Designing a nanobody against a bacterial DUF2750 domain-containing protein

Target, a DUF2750 domain-containing protein: MSEFAHDPSFQRFVEEAKTEGVVWTLADGEDLLVVESVEFEETDVMPFWSNKADAQAHCSDEWENYKPEAIPLDVFCEGWLKEMYDDGVLIGTNWDESLNGPEVEPRELLEALALLQ

Starting nanobody, numbered sequentially along the chain: QVQLQESGGGLVQAGGSLRLSCAASGYKVSLFIMGWYRQAPGKEREFVAAILIETNTNYADSVKGRFTISRDNAKNTVYLQMNSLKPEDTAVYYCAARGILSRGPYDYWGQGTQVTVSS

Backbone model:
Amino acid sequence: MSEFAHDPSFQRFVEEAKTEGVVWTLADGEDLLVVESVEFEETDVMPFWSNKADAQAHCSDEWENYKPEAIPLDVFCEGWLKEMYDDGVLIGTNWDESLNGPEVEPRELLEALALLQ
Amino acid sequence: QVQLQESGGGLVQAGGSLRLSCAASGYKVSLFIMGWYRQAPGKEREFVAAILIETNTNYADSVKGRFTISRDNAKNTVYLQMNSLKPEDTAVYYCAARGILSRGPYDYWGQGTQVTVSS
């Protein structure tokens, strides 16, 4: 069981991602959004949202040039999470307007997303 | 080891079309940000097109509306469809790949394929 099992934003991310088959991050041209962890030193986090509207809501101010990028769930789970694990990058799940939300390890997120397996 | 191999270049009349292919081995194209660059004699290498995932494509202004980048994950191949070709499109075209977590220049490059557009 993930340490985030009781976090509503994490639970919603997992549920909606499995239902829709897609997750959303932000890109500025060919550059994907990466930010610094608030919890851990020298650690990067990539934020993801379970729907386009939530991702789009963050495309303002310092991120005004970013746009939502859809990642098929199978590509996310089979490839992207492994790359993030190898590089020590955490996943932000459904962060709110103030960028509050969980910073989840790739393994924990993959386990929660387990597609019927 | 990641390897990229371009094909499909050649000589074509102005107004014609060509389709370039970039076959990848050693890694899946679905896990890269894939791009095309070109270099004309005596000029700097310049950006042509990039494809991030299925829906996000970017083009240099000089090729918008004429060139289309696409990806076939099953064949592990990226394409550049070039229509309405002009003499100024004459260049060596390079396929390039950058991992989703990499920063800065593209990490992997093909050997290039020559495209020559005659007037």

All structures and binding outcomes described here came from prediction rather than measurement.

Step 1. In a word, the prediction for S30E/E54G/T57L was better. Binder S30 had grazed target V75, whereas the new glutamate lay near the like-charged target E78. G54 gave up a faint contact with target P72, and position 57 made no lasting contact either way. Binder N56 gained a hydrogen bond to the backbone of target G29. Removing E54 may have suited this acidic surface, but no substitution was isolated. This variant became the parent sequence.

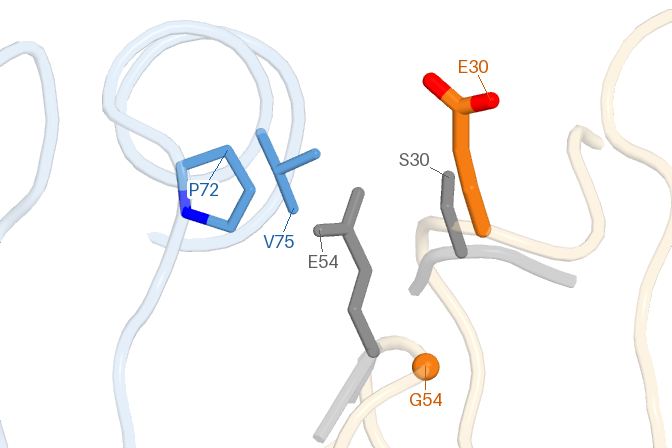
S30E and E54G are shown with target P72 and V75, with old side chains gray, new ones orange and target residues blue. These views use one predicted model apiece and draw its polar contacts as dashes; a bond that most other predictions lack is treated as absent in the text.

Step 2. Bearing I33V/I53G, the binder was predicted to bind less strongly. I53 had rested against target I71, V75 and W80, and glycine, lacking a side chain, only skimmed the surface. V33 sat more closely against target E30, and binder G54 gained a backbone hydrogen bond with target A70, but the lost hydrophobic packing probably outweighed these gains. The parent sequence was kept.

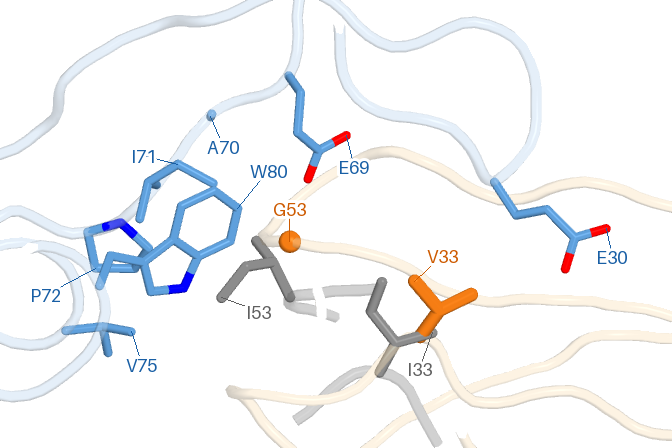
I53G and I33V are shown with target E30, I71, V75 and W80.

Step 3. Variant K28P/I33V/N58R was modelled as a severely compromised binder and was dropped. In the parent sequence, K28 had formed a salt bridge with target E78, and N58 had lain against target G29. Proline cannot make that bridge, but the variant could not be placed reliably on the target, so the cause stayed open.

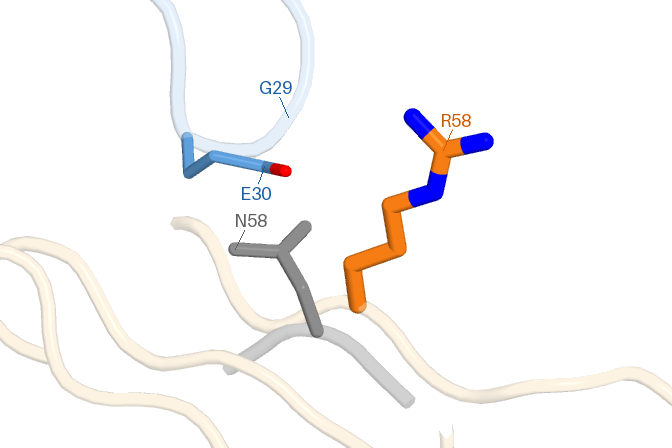
N58R is shown with target G29 and E30.

Step 4. Relative to the parent sequence, K28Y/N56T was predicted to strongly disfavor complex formation. N56 had hydrogen-bonded to target E69 and the backbone of target G29. The shorter, branched threonine may not have reached these partners, and tyrosine removed the charge that paired with target E78. No dependable complex emerged to check either idea, and neither substitution was kept.

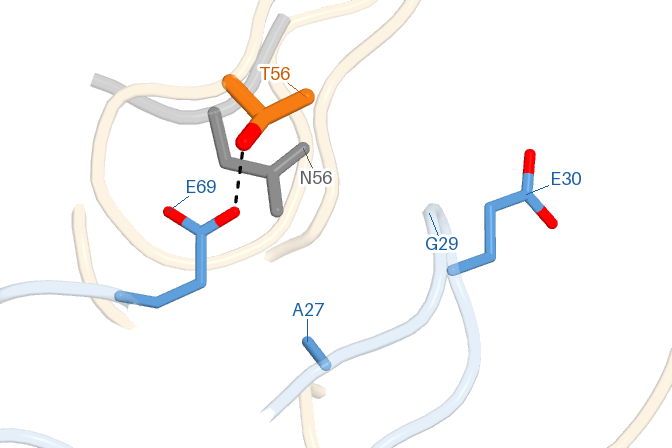
N56T is shown with target A27, G29, E30 and E69.

Step 5. Put briefly, the computed verdict on E30R/L52R/L101F was far worse. Binder E30 had been near target E78, L52 had leaned on target E30 and E69, and L101 had nestled among target M46, E83, M84, D87 and V89. Arginines might seem suited to acidic neighbors, but larger side chains may have fitted poorly in place of the leucines. The binding geometry was too uncertain to tell, and the parent sequence stood.

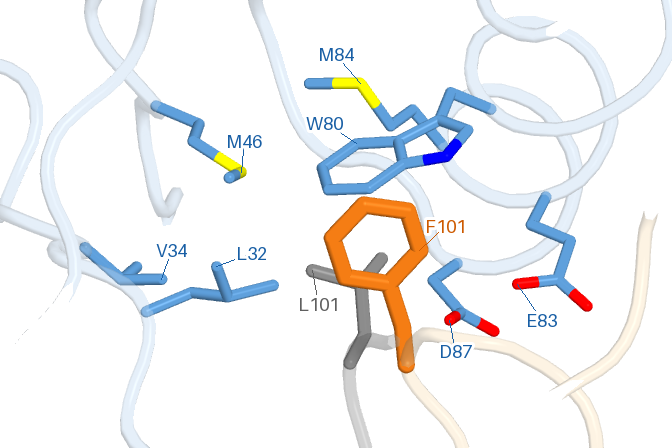
L101F is shown with target M46, E83, M84 and D87.

Step 6. With N58R alone, the binder was expected to bind far less strongly. The arginine stayed against target G29 and added a salt bridge with target D28, while binder R98 gained one with target E30. These apparently favorable contacts did not explain the result. The variant was set aside.

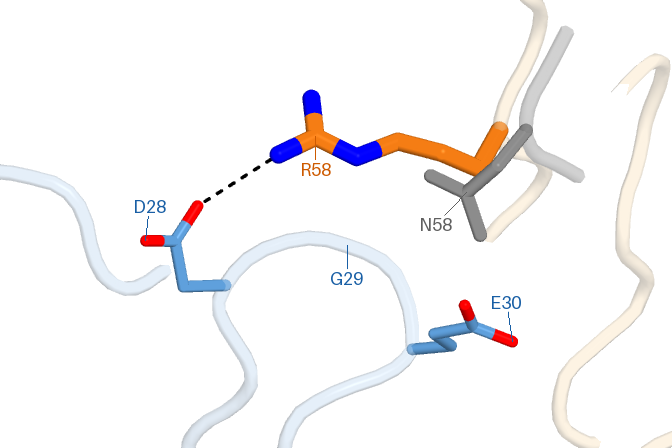
N58R is shown with target D28, G29 and E30.

Step 7. Variant F32L/N58R behaved in prediction as a much poorer binder and was discarded. Neither residue at binder position 32 engaged the target steadily. R58 paired with target E30, but binder K28 lost its salt bridge with target E78, and binder L31 left target V75. Again, a new charge pair did not ensure improvement.

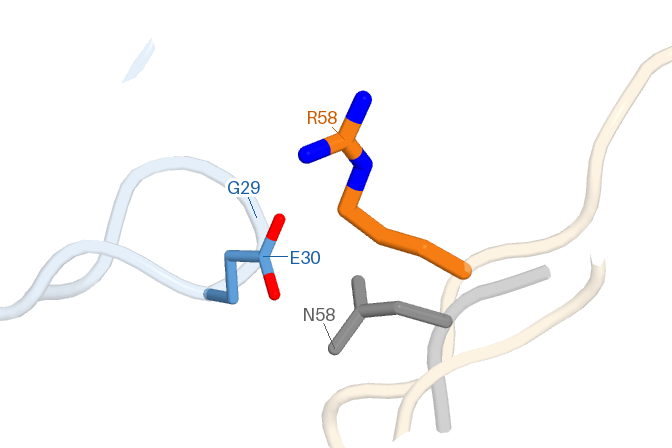
N58R is shown beside target G29 and E30.

Step 8. Compared with the parent sequence, V29F/N58R seemed to favor complex formation in the model. R58 now formed salt bridges with target D28, E30 and D31 and hydrogen-bonded to the D28 backbone. Binder E30 moved away from target E78, settling against V75 and bonding through its backbone to W80. Like the valine before it, F29 had no persistent target contact. Since N58R alone had fared badly, V29F made the difference in this pairing, perhaps by reshaping the binder's loops. Both substitutions entered the parent sequence.

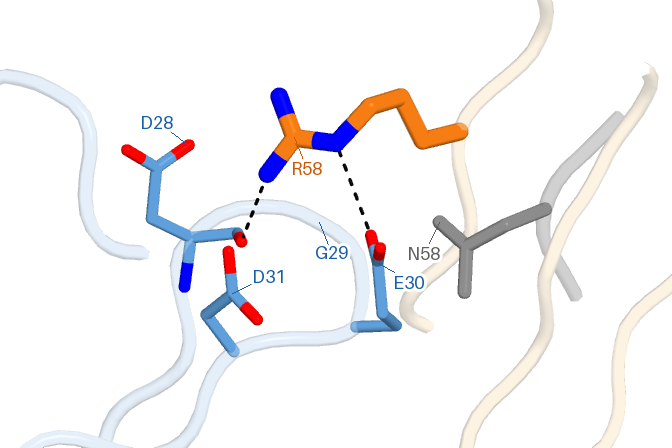
N58R is shown with target D28, G29, E30 and D31.

Step 9. In short, I53L/R58N was predicted to be far worse. L53 retained the backbone hydrogen bond to target E69 and lay against target I71 and W80. N58 hydrogen-bonded to the backbone of target G29, but a neutral amide could not replace the salt bridges to that acidic loop. Their loss was a plausible cause, although the leucine may have contributed. The parent sequence was retained.

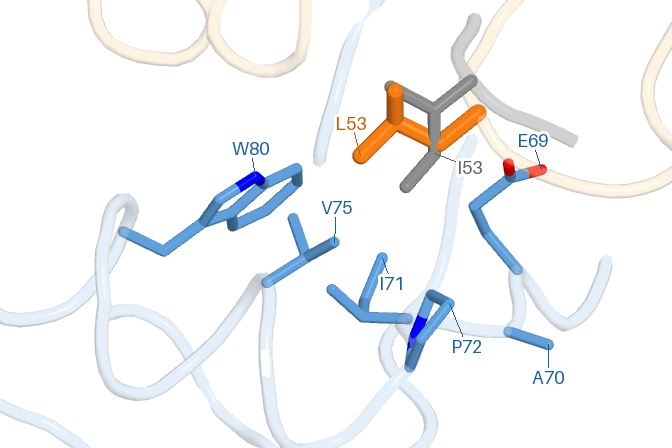
I53L is shown with target E69, I71 and W80.

Step 10. Carrying N56Y/R98K, the binder was computed to bind much more weakly. N56 had touched target A27 and hydrogen-bonded to target E69 and the P68 backbone, whereas the bulky tyrosine merely brushed E69. K98 preserved the salt bridge with target D31, making position 56 the likelier source of trouble. Neither substitution went forward.

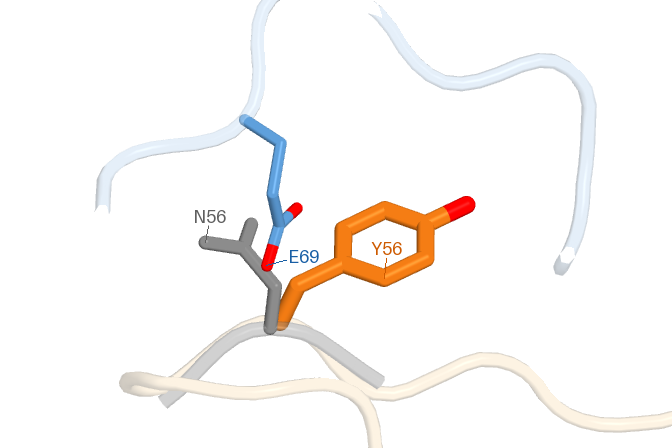
N56Y is shown with target E69, with the old binder laid onto the new pose.

Step 11. Variant I53L/N56I was modelled as a badly impaired binder and was rejected. Both original residues had hydrogen-bonded to target E69, I53 through its backbone. Isoleucine at 56 offered no polar side chain, which may have mattered, but without a trustworthy structure the new contacts were unknown.

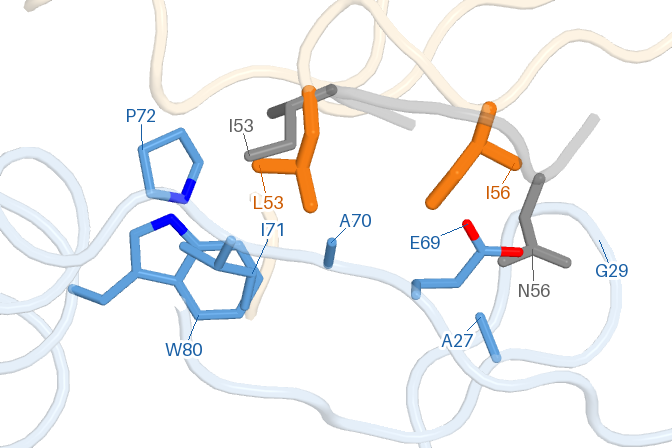
N56I and I53L are shown with target A27, E69, I71 and W80.

Step 12. Relative to the parent sequence, I33V was predicted to favor complex formation, and it was carried forward. Both side chains rested on target E30, while binder I100 lost contact with target L32. The contacts offered no clear reason, though the smaller valine may have fitted more easily. In hindsight, this pointed to I53G as the liability in step 2, albeit in a different background.

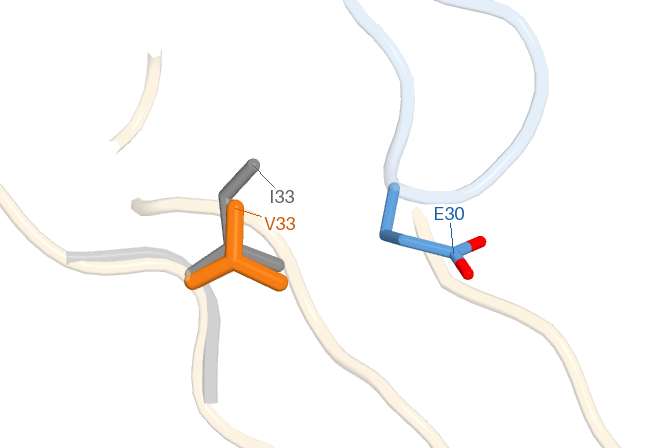
I33V is shown with target E30.

Step 13. Summed up in a word, the prediction for G54E was worse. Position 54 kept its backbone hydrogen bond to target E69, and binder T55 gained a bond to that residue. However, the backbone bonds from binder I53 to target E69 and from binder E30 to target W80 disappeared. Glycine's flexibility and lack of charge probably suited this acidic neighborhood, and G54 stayed.

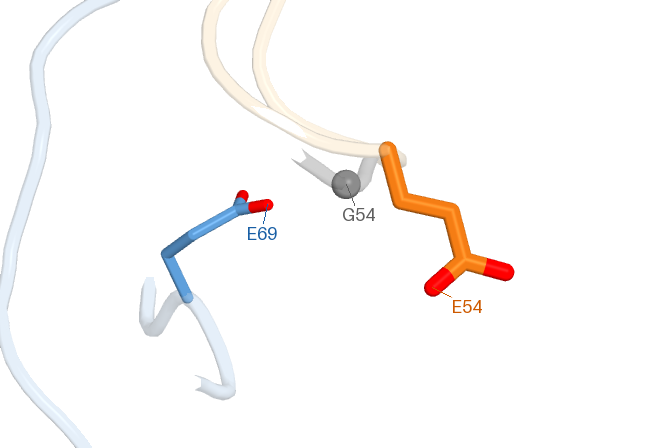
G54E is shown with target E69.

Step 14. Bearing L31Y/L57E, the binder was expected to bind less strongly. L31 had fitted against target G79, W80 and E83, whereas tyrosine shifted along the helix to V75, E78 and G79. Position 57 still only grazed target G29 but now brought negative charge toward an acidic loop. Either change could have been responsible, and neither was adopted.

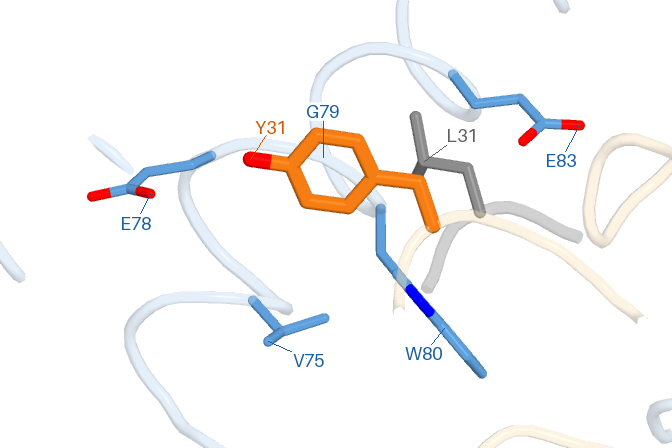
L31Y is shown with target V75, E78, G79, W80 and E83.

Step 15. Variant E30V behaved in prediction as roughly equivalent to the parent sequence. Valine preserved both the packing against target V75 and the backbone hydrogen bond to target W80, suggesting that the glutamate's charge mattered little. Binder E30 remained.

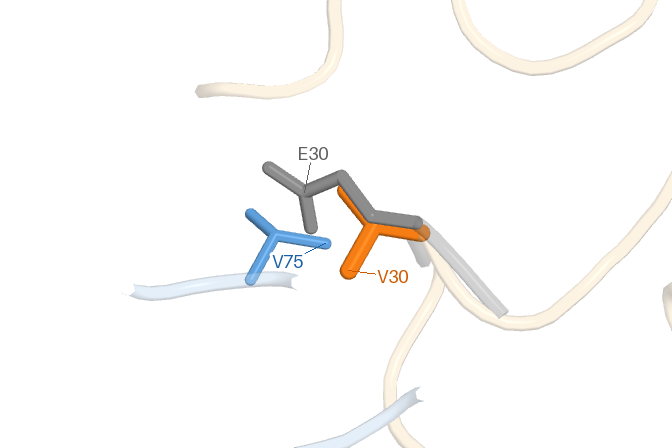
E30V is shown with target V75.

Step 16. Against the parent sequence, Y27G/L52Q was computed to strongly disfavor complex formation and was not kept. Glycine removed a marginal contact with target E83 and may have loosened CDR1. Q52 still lay against target L32 and E69 but traded packing against target E30 for a hydrogen bond to its backbone. Burying a polar amide may have been costly, although the two effects could not be separated.

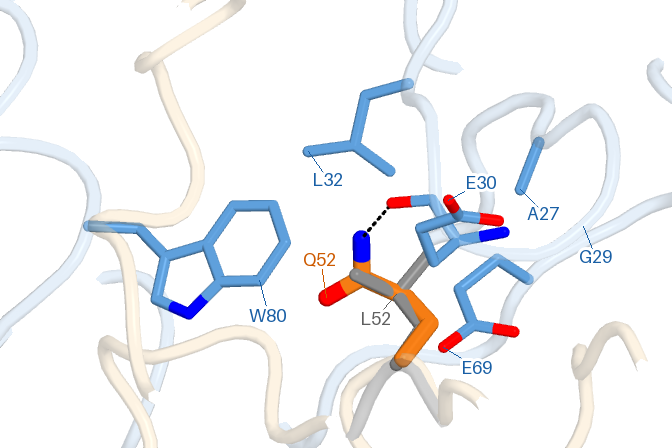
L52Q is shown with target E30, L32 and E69.

The best design came from step 12 and carried V29F/S30E/I33V/E54G/T57L/N58R. It was predicted to bind far better than the starting nanobody, with a confidently modelled interface.

Final sequence: QVQLQESGGGLVQAGGSLRLSCAASGYKFELFVMGWYRQAPGKEREFVAAILIGTNLRYADSVKGRFTISRDNAKNTVYLQMNSLKPEDTAVYYCAARGILSRGPYDYWGQGTQVTVSS

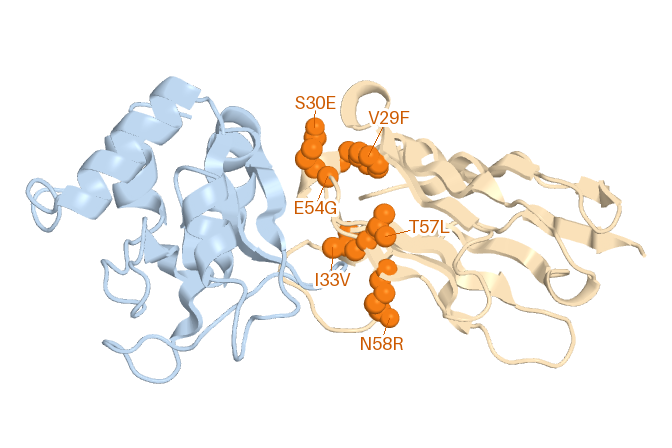
The whole final complex is shown with the target pale blue, the binder pale orange and side chains that differ from the start as orange spheres.

For this target, the predictions favored hydrophobic packing beside polar contacts to acidic residues. Aliphatic binder residues L31, I53 and I100 gathered around target W80, while L101 lay against target M46, E83, M84 and D87. Binder V33 and L52 packed against target E30. In CDR2, the models preferred a flexible glycine at 54 and a small amide, asparagine, at 56, both hydrogen-bonded to target E69. Positive side chains at binder positions 58 and 98 paired with target E30 and D31 in the final complex, but R58 was favored only alongside F29. Binder position 30 accepted glutamate or valine.

The predictions argued against glutamate at 54 and against R58 without F29. Less certainly, because these substitutions came in combinations, they also disfavored removing the side chain at 53, replacing N56, and putting bulkier or more polar residues in place of L31, L52 or L101.